# Reading a nanobody interface with a PAC domain-containing protein

The target is a PAC domain-containing protein from Candidatus Campbellbacteria: MDNENKLISEQYKIIAETSPDCIKLFDKDGNLLYINPGGLKEHGLESIESAIAQNWKAVDTIIDADKPAFLEGLKKAQSGEIVTIEIRHNDTVKERETCLETMAPVKSDKGEIIGIFGVSRDITDIKKMEKEIEQKKSALEKQVEEKTRDLKYKIEELEKINSFMVNRELRMVELKRKIDELESKS

The starting binder is a 125-residue nanobody: QVQLVESGGGSVQAGGSLRLSCAASGYIRSINIFGWFRQAPGKEREGVAALLPIILTEYYADSVKGRFTVSLDNAKNTVYLQMNSLKPEDTALYYCAAMTSFNSQIFRPEAYDYWGQGTQVTVSA

Backbone model:
């Protein structure tokens, strides 16, 4: 290790410790090696050491329906891919219902995949806002449909009246012409 | 191709402090995790502390947490174990170890590839 590696390591430490995201490192078998303070707090873990000792698994925090997608993403990361998926948490994770999980391989200096880097970002509020916007959009669309229907009916009604009044005007002009003809005889 | 040399051992009274040093040389870029282990007479070698250099993460066994501190001096390629509030049960031969794999069993000696010769720490009542 040299001065360049020390500076990089200090920057990585600061980023991990200050990030609100859950940042994790796993060995190549998927066993936890590191979890940042944010992740410890999110999952109610006392320490990195206790999490490792109890064989804590990220998949155990995920609802059954989303576990296959998470496990598939983990396998892809183990094979060298960077994977990003949305997953929903079960009751073991407070206040984080939906997270965006990114998994990426950790490579040795020889290019061998030796572990997995994971970042979990809380997107619960974004999902709530999207749902609220969709509900307002749906309600507005119904209002527009109703108003459009009402306007269409009024336009049709006004067209009938206008046509009737034009026909009335033409008949009055014709009657006036006939009256003028009859009065000239005389 | 990694060599580890411990120093700093000695005798102290209970409540005292010692700082162990582990100088690393050779192909040190291959090291992913440093470990400190100890072995008391008649007992198995046990992990006491570890360091993950990439993000300077420290790990401690419950028996030493709060009393021992591991650190790294990159300029000297030296890992330290600062041992405070020493107890007679801390008496042991202390080893520095290096892991070139990336293995979560950080307190298991089997995960480590390179070992120092050991330095004796004796804590008298």
């Amino acid at each position: 290790m040299d001065n360049e590696n020390k500076l990089i390591s200090e920057q990585y430490k600061i980023i991990a410790e200050t990030s609100p995201d859950c940042i994790k490192l796993f060995d190549k078998d998927g066993n936890l090696l590191y979890i940042n303070p944010g992740g410890l707090k999110e999952h109610g873990l006392e320490s990195i050491e206790s999490a490792i000792a109890q064989n804590w698994k990220a998949v155990d925090t995920i609802i059954d329906a989303d576990k296959p997608a998470f496990l598939e993403g983990l396998k892809k990361a183990q094979s060298g891919e960077i994977v990003t998926i949305e997953i929903r948490h079960n009751d073991t994770v407070k206040e984080r219902e939906t997270c965006l999980e990114t998994m990426a391989p950790v490579k040795s200096d020889k290019g061998e995949i030796i572990g997995i880097f994971g970042v979990s970002r809380d997107i619960t509020d974004i999902k709530k806002m999207e749902k609220e916007i969709e509900q307002k959009k749906s309600a507005l669309e119904k209002q527009v449909e109703e108003k459009t229907r009402d306007l269409k009916y009024k336009i049709e009604e006004l067209e009938k009246i206008n046509s009737f009044m034009v026909n009335r005007e033409l008949r009055m002009v014709e009657l006036k012409r006939k009256i003028d003809e009859l009065e000239s005889k005389s | 191709q990694v060599q580890l040399v411990e120093s700093g051992g000695g005798s102290v009274q209970a409540g005292g402090s010692l700082r162990l040093s582990c100088a690393a040389s050779g192909y040190i870029r291959s090291i992913n995790i440093f470990g400190w282990f100890r072995q008391a007479p008649g007992k198995e070698r046990e992990g006491v502390a570890a360091l993950l250099p990439i993000i300077l993460t420290e790990y401690y066994a419950d028996s030493v947490k709060g009393r021992f501190t591991v650190s790294l001096d990159n300029a000297k390629n030296t890992v330290y174990l600062q041992m405070n509030s020493l107890k007679p049960e801390d008496t042991a031969l202390y080893y520095c170890a290096a892991m070139t794999s990336f293995n979560s069993q950080i307190f298991r000696p089997e995960a480590y590839d390179y070992w120092g010769q050991g330095t004796q720490v004796t804590v008298s009542a």

The site combines target strand residues, including L25, D27, L33, Y34 and I114, with a helical patch at I48, E49 and I52 and an N-terminal stretch from E4 to A16. Numbering is sequential along each chain and follows no antibody scheme.

All structures and binding effects here are computed predictions, not experimental findings. Each variant mutates the reference, the best binder so far, and is compared with it.

## Variant 1

Problem: Binder I54 touches target S9 and Y12, and binder T57 meets target Y34. Binder Y59 hydrogen-bonds to the target's L33 backbone and rests against its I48, E49 and I52. What does I54Y/T57I/Y59W do?

Solution: It ranks far lower, with no reliable placement on the target. The larger rings may crowd CDR2, but no single mutation can be blamed.

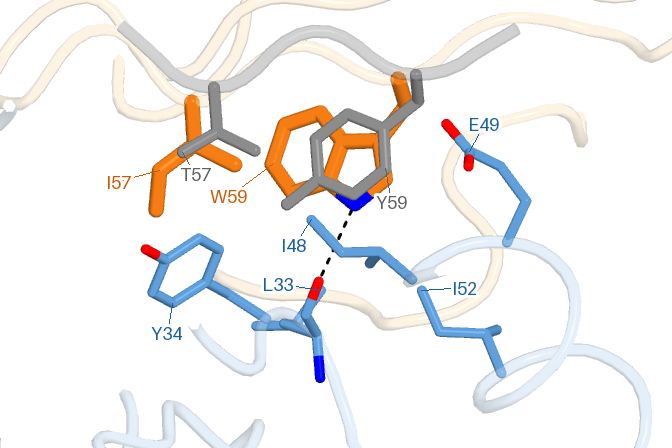
Y59W and T57I beside target L33, Y34, I48, E49 and I52, with old side chains gray, new ones orange and target residues blue. These views use one predicted model apiece and draw its polar contacts as dashes; the discussion ignores those that don't recur across predictions.

## Variant 2

Problem: Binder L52 grazes target L25 and Y34, while binder L56 lies against target S9 and E10. How does the more polar L52S/L56R fare?

Solution: Computed binding goes down sharply, and no convincing complex forms. Serine may remove support for CDR2, or arginine may be repelled by target K13.

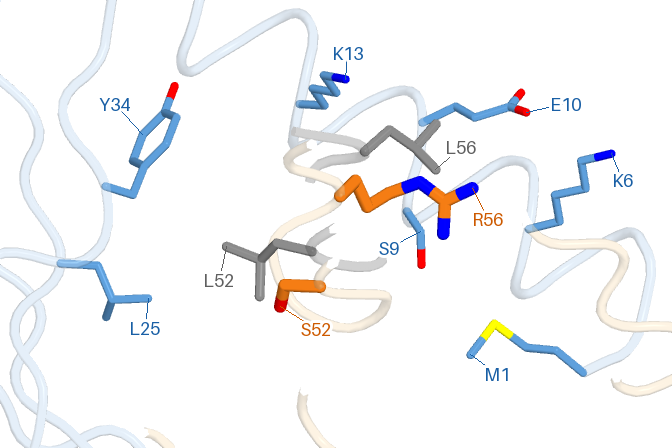
L56R and L52S with target S9, E10, K13, L25 and Y34.

## Variant 3

Problem: Binder Y27 and Y59 hydrogen-bond to target D109 and L33 respectively, and binder F107 brushes target E49. What follows from Y27F/Y59F/F107H?

Solution: The variant is computed to be strongly unfavorable, and its position is uncertain. Phenylalanine keeps tyrosine's ring without the hydroxyl, so lost hydrogen bonds are a plausible cause.

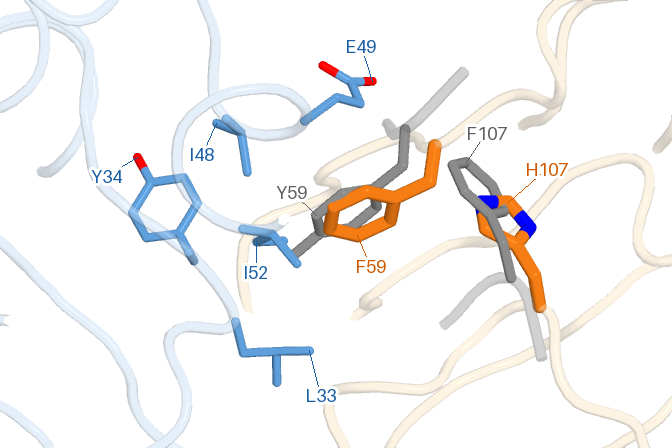
Y59F and F107H near target L33, Y34, I48, E49 and I52.

## Variant 4

Problem: Binder I28 skims target M1, the binder's P53 backbone bonds to target S9, and binder F102 covers target L33, I114 and G115. Where does I28V/P53V/F102I rank?

Solution: About level, so the reference stays. Binder V53 keeps the backbone bond and reaches target M1, while binder I102 meets target D27 and I114. Position 102 apparently does not require a ring.

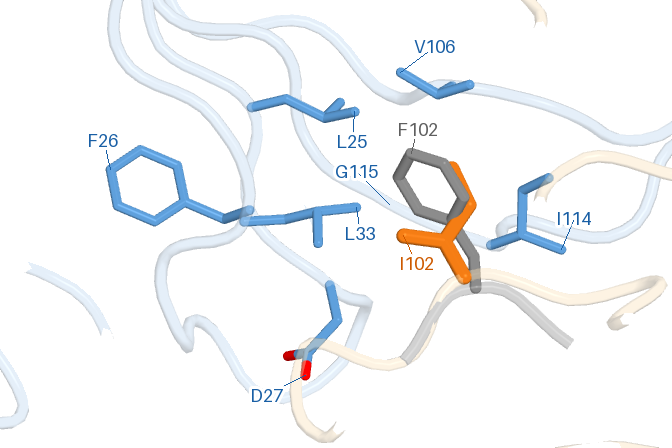
F102I among target L25, D27, L33, I114 and G115.

## Variant 5

Problem: Binder Y59 links the target's L33 backbone to its helical patch, where binder F107 just reaches target E49. What happens with Y59F/F107W?

Solution: It comes out far behind in the prediction, without a dependable binding mode. The missing hydroxyl is again a suspect, although both Y59F variants also alter position 107.

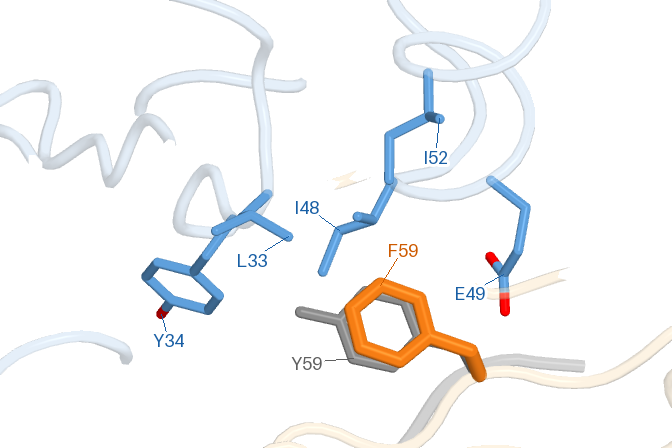
Y59F facing target L33, Y34, I48, E49 and I52.

## Variant 6

Problem: Binder L56 contacts target S9 and E10, and binder F102 sits over target L33, I114 and G115. How does L56D/F102L compare?

Solution: It ranks higher and becomes the reference. Binder D56 lies against target K13, with a backbone hydrogen bond, and binder L102 fits against target L25, L33 and I114. An acid plausibly suits the lysine, and leucine the hydrophobic strand surface, though their contributions cannot be separated.

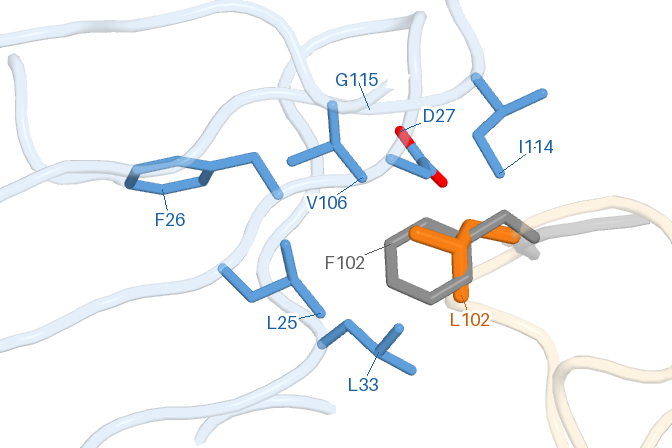
F102L among target L25, L33, V106, I114 and G115.

## Variant 7

Problem: Binder Y27 bonds to target D109, binder I54 rests on target Y12, and binder I106 grazes target L33 and I52. What is the effect of Y27D/I54L/I106F?

Solution: Computed binding goes down steeply. Binder D27 gains a salt bridge to target K110 and binder F106 packs more closely, but binder L54 leaves target Y12, and framework Y60 and K65 release target E49. The losses seem to outweigh the gains.

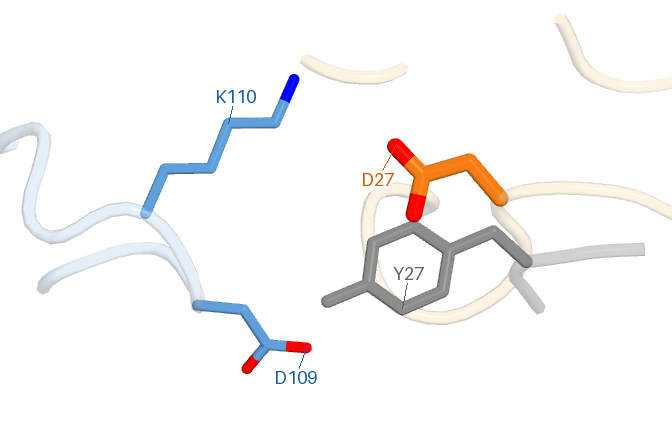
Y27D beside target D109 and K110.

## Variant 8

Problem: Binder I55 touches target Y12 and Y34, binder T57 also meets that Y34, and binder N103 brushes target D27 and L33. What does I55L/T57Q/N103D bring?

Solution: It comes out ahead in the prediction and is carried forward as the reference. Binder L55 keeps both tyrosine contacts, the longer Q57 also reaches target I48, and the binder's G26 and I28 backbones bond to target N5. These gains may offset a lost backbone bond to target K13 and the like charges of binder D103 and target D27.

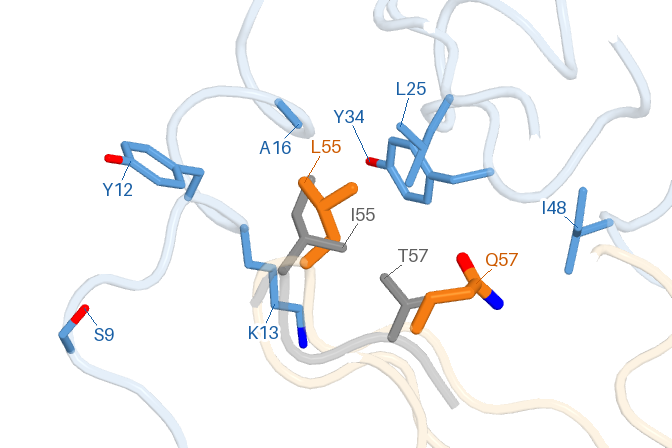
I55L and T57Q with target Y12, K13, Y34 and I48.

## Variant 9

Problem: Binder N32 skims target I114, and binder I54 packs and pairs backbones with target Y12. Binder S104 bonds to target D27 through both backbone and side chain. How does N32Q/I54M/S104A do?

Solution: It ranks much lower. The nanobody shifts, placing its M54 on target E159 and its A104 near target L170. Weakening two anchors together may cost it the original site.

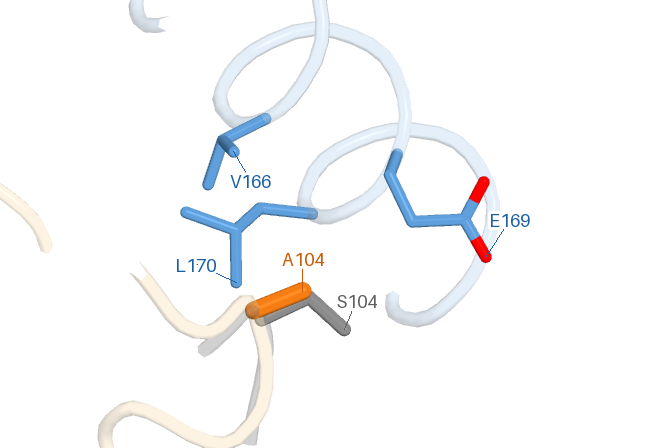
S104A near target V166, E169 and L170, with the old binder laid onto the new pose.

## Variant 10

Problem: Binder N32 and S101 both lightly touch target I114, while binder I54 holds target Y12. What about N32Q/I54M/S101T?

Solution: Computed binding is essentially unchanged, and the reference stands. Binder Q32 settles against target I114, and binder M54 still touches target Y12. Backbone bonds to target Y12 and N5 disappear, perhaps cancelling the added packing.

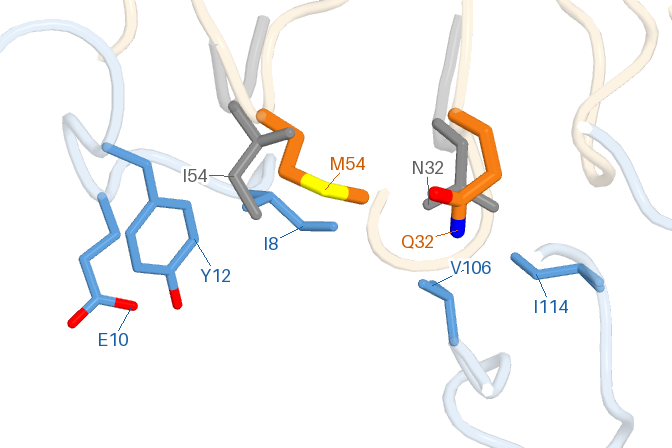
I54M and N32Q with target I8, E10, Y12, V106 and I114.

## Variant 11

Problem: The binder's G26 backbone bonds to target N5, binder T100 grazes target I114, and binder D103 sits near the like-charged target D27. Where does G26Y/T100P/D103R land?

Solution: Far behind in the prediction. Binder R103 forms no salt bridge with target D27, binder Y26 and P100 make no lasting contact, and CDR1 loses its hold on target N5. Replacing glycine or introducing proline may distort the loops, hiding any benefit of the charge reversal.

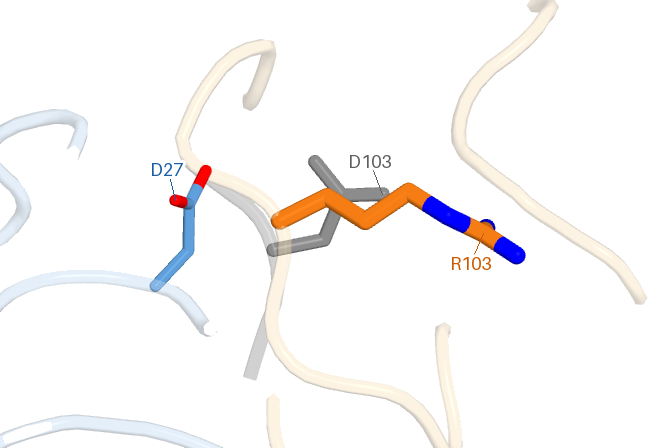
D103R beside target D27.

## Variant 12

Problem: Binder I54 pairs with target Y12, and binder S104 bonds to target D27 while touching target N31 and L33. What does I54M/S104A do without N32Q?

Solution: The pair is computed to be highly unfavorable, and no trustworthy arrangement emerges. Since variant 10 tolerates I54M, suspicion falls on S104A or on the combination.

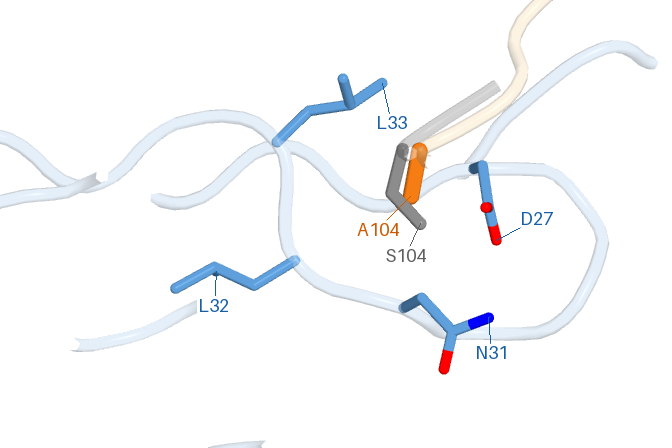
S104A with target D27, N31, L32 and L33, the variant laid onto the earlier design's pose.

## Variant 13

Problem: Binder E58 brushes target I48 and E49, while binder Y59 bonds to target L33 and leans on target I48 and I52. How does E58W/Y59E fare?

Solution: It ranks far lower and cannot be placed with confidence. Glutamate lacks tyrosine's packing surface and may be repelled by target E49, though the bulky tryptophan could also contribute.

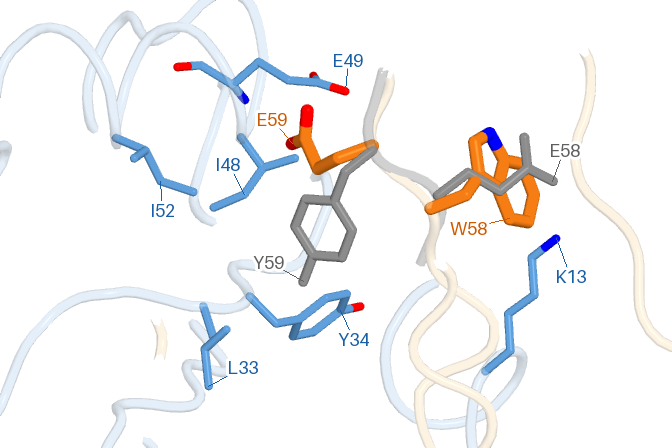
Y59E and E58W near target L33, I48, E49 and I52, the variant laid onto the earlier design's pose.

## Variant 14

Problem: Binder D56 forms a salt bridge with target K13, binder Y59 spans target L33, I48 and I52, and binder L102 contacts target L25, L33 and I114. What results from D56G/Y59H/L102M?

Solution: Computed binding goes down a long way. Binder G56 loses the salt bridge, binder H59 keeps the hydrogen bond but loses target I52, and binder M102 retains leucine's partners. Binder K65 also parts from target E49, so weaker charge pairing is one possible cause.

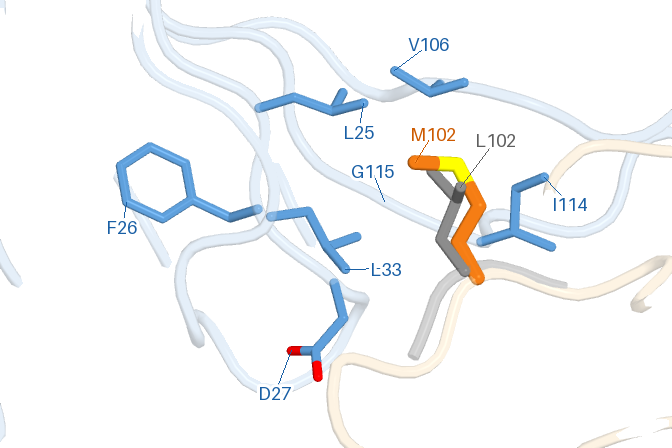
L102M among target L25, L33, V106 and I114.

## Variant 15

Problem: Binder S101 skims target I114, and binder S104 offers both backbone and hydroxyl to target D27. How does S101T/S104A compare?

Solution: It ranks about the same and is not kept. Binder A104 preserves the backbone bond and lies against target D27, N31 and L33. The hydroxyl appears dispensable here, suggesting that variants 9 and 12 suffer from combining S104A with I54M.

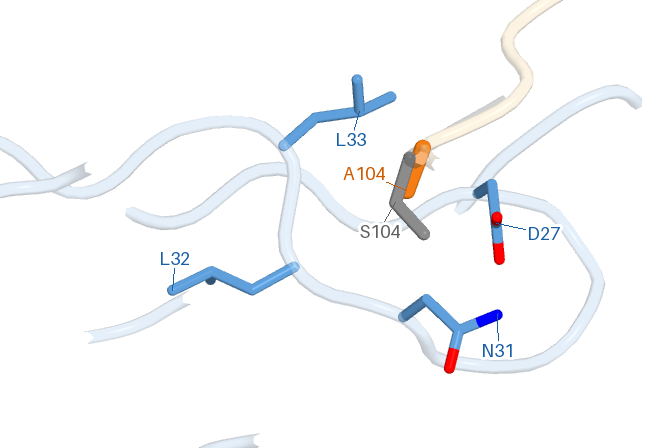
S104A beside target D27, N31, L32 and L33.

## Variant 16

Problem: Binder F34 touches target L7, and binder I54 packs and bonds with target Y12. What does F34Y/I54M change?

Solution: The prediction is roughly a tie, leaving the reference in place. Binder Y34 has no stable contact, binder M54 only grazes target Y12, and bonds to target N5 vanish. Binder P53 gains a backbone bond to target S9, but the contacts do not readily explain the tie.

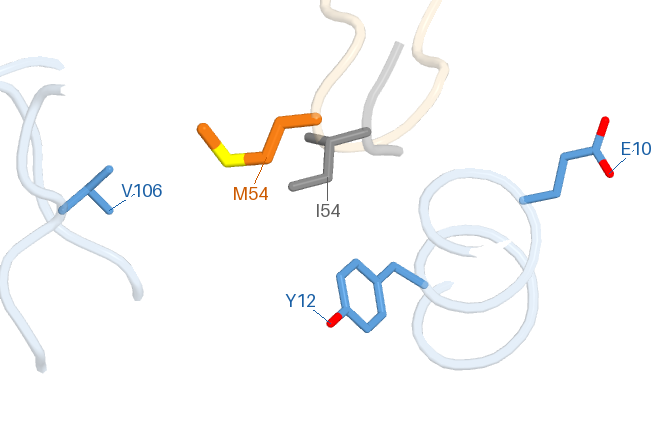
I54M with target E10, Y12 and V106.

## Variant 17

Problem: Binder Y27 bonds to and rests on target D109, while binder Y59 engages target L33, I48 and I52. What happens with Y27Q/Y59D?

Solution: It is computed to be very unfavorable, with no credible docking. Aspartate is probably too short to do the work of binder Y59, although losing binder Y27 may matter too.

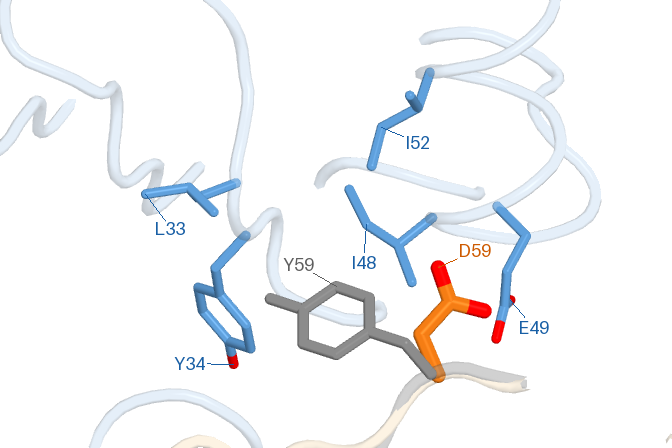
Y59D near target L33, I48, E49 and I52, the variant laid onto the earlier design's pose.

## Variant 18

Problem: Binder D56 pairs with target K13, binder Q57 touches target Y34 and I48, and binder L102 meets target L25, L33 and I114. Where does D56H/Q57M/L102M rank?

Solution: Much lower. Both methionines keep the old partners, but binder H56 touches target E10 and K13 without a salt bridge, and CDR1 loses backbone bonds to target N5. As in variant 14, losing the acid may be responsible, although both variants also carry L102M.

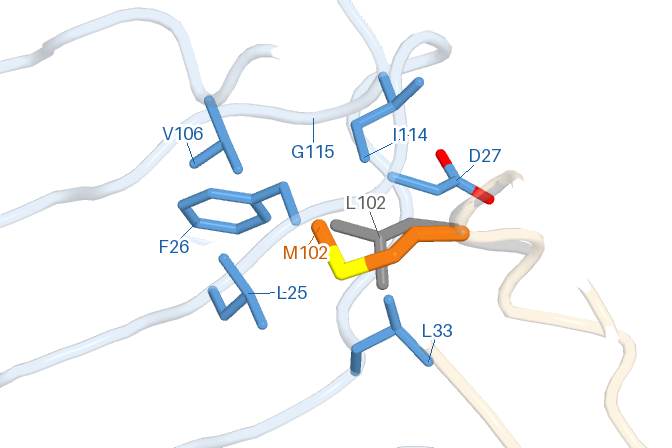
L102M with target L25, D27, L33 and I114.

## What this target wants from a binder

The best design is variant 8, which carries I55L/L56D/T57Q/F102L/N103D relative to the start: QVQLVESGGGSVQAGGSLRLSCAASGYIRSINIFGWFRQAPGKEREGVAALLPILDQEYYADSVKGRFTVSLDNAKNTVYLQMNSLKPEDTALYYCAAMTSLDSQIFRPEAYDYWGQGTQVTVSA

It ranks higher than the starting nanobody, and its predicted interface is moderately confident.

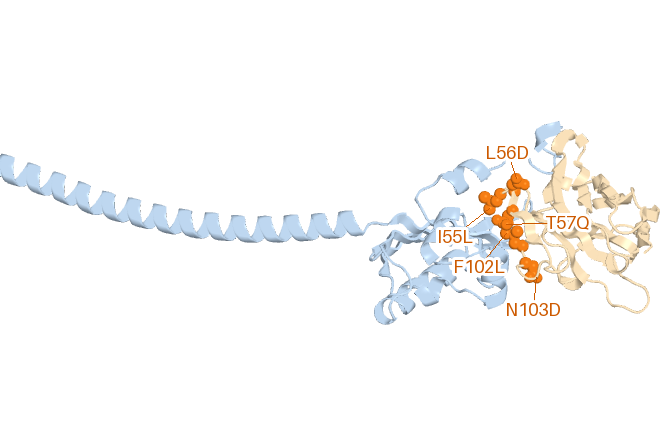
The final complex, with the target pale blue, the binder pale orange and side chains that differ from the start as orange spheres.

In CDR2, the predictions favor aliphatic residues at binder positions 54 and 55 against target Y12, an acid at 56 facing target K13, and a glutamine at 57 that reaches target Y34 and I48. They also favor tyrosine at 59, which combines a hydrogen bond to the target's L33 backbone with packing on its I48 and I52. Every variant replacing it ranks far lower, though none changes it alone.

In CDR3, the preferred model places a leucine at 102 on target L25, L33 and I114, and a small residue at 104 whose backbone bonds to target D27. Around the edge, binder Y27 meets target D109, the CDR1 backbone meets target N5, and framework Y60 and K65 hold target E49. Binder D103 arrives with other mutations and has no demonstrated benefit of its own.

The predictions argue against giving up binder D56 or Y59, and against combining I54M with S104A. Mutations that are tolerated in separate variants can be costly together.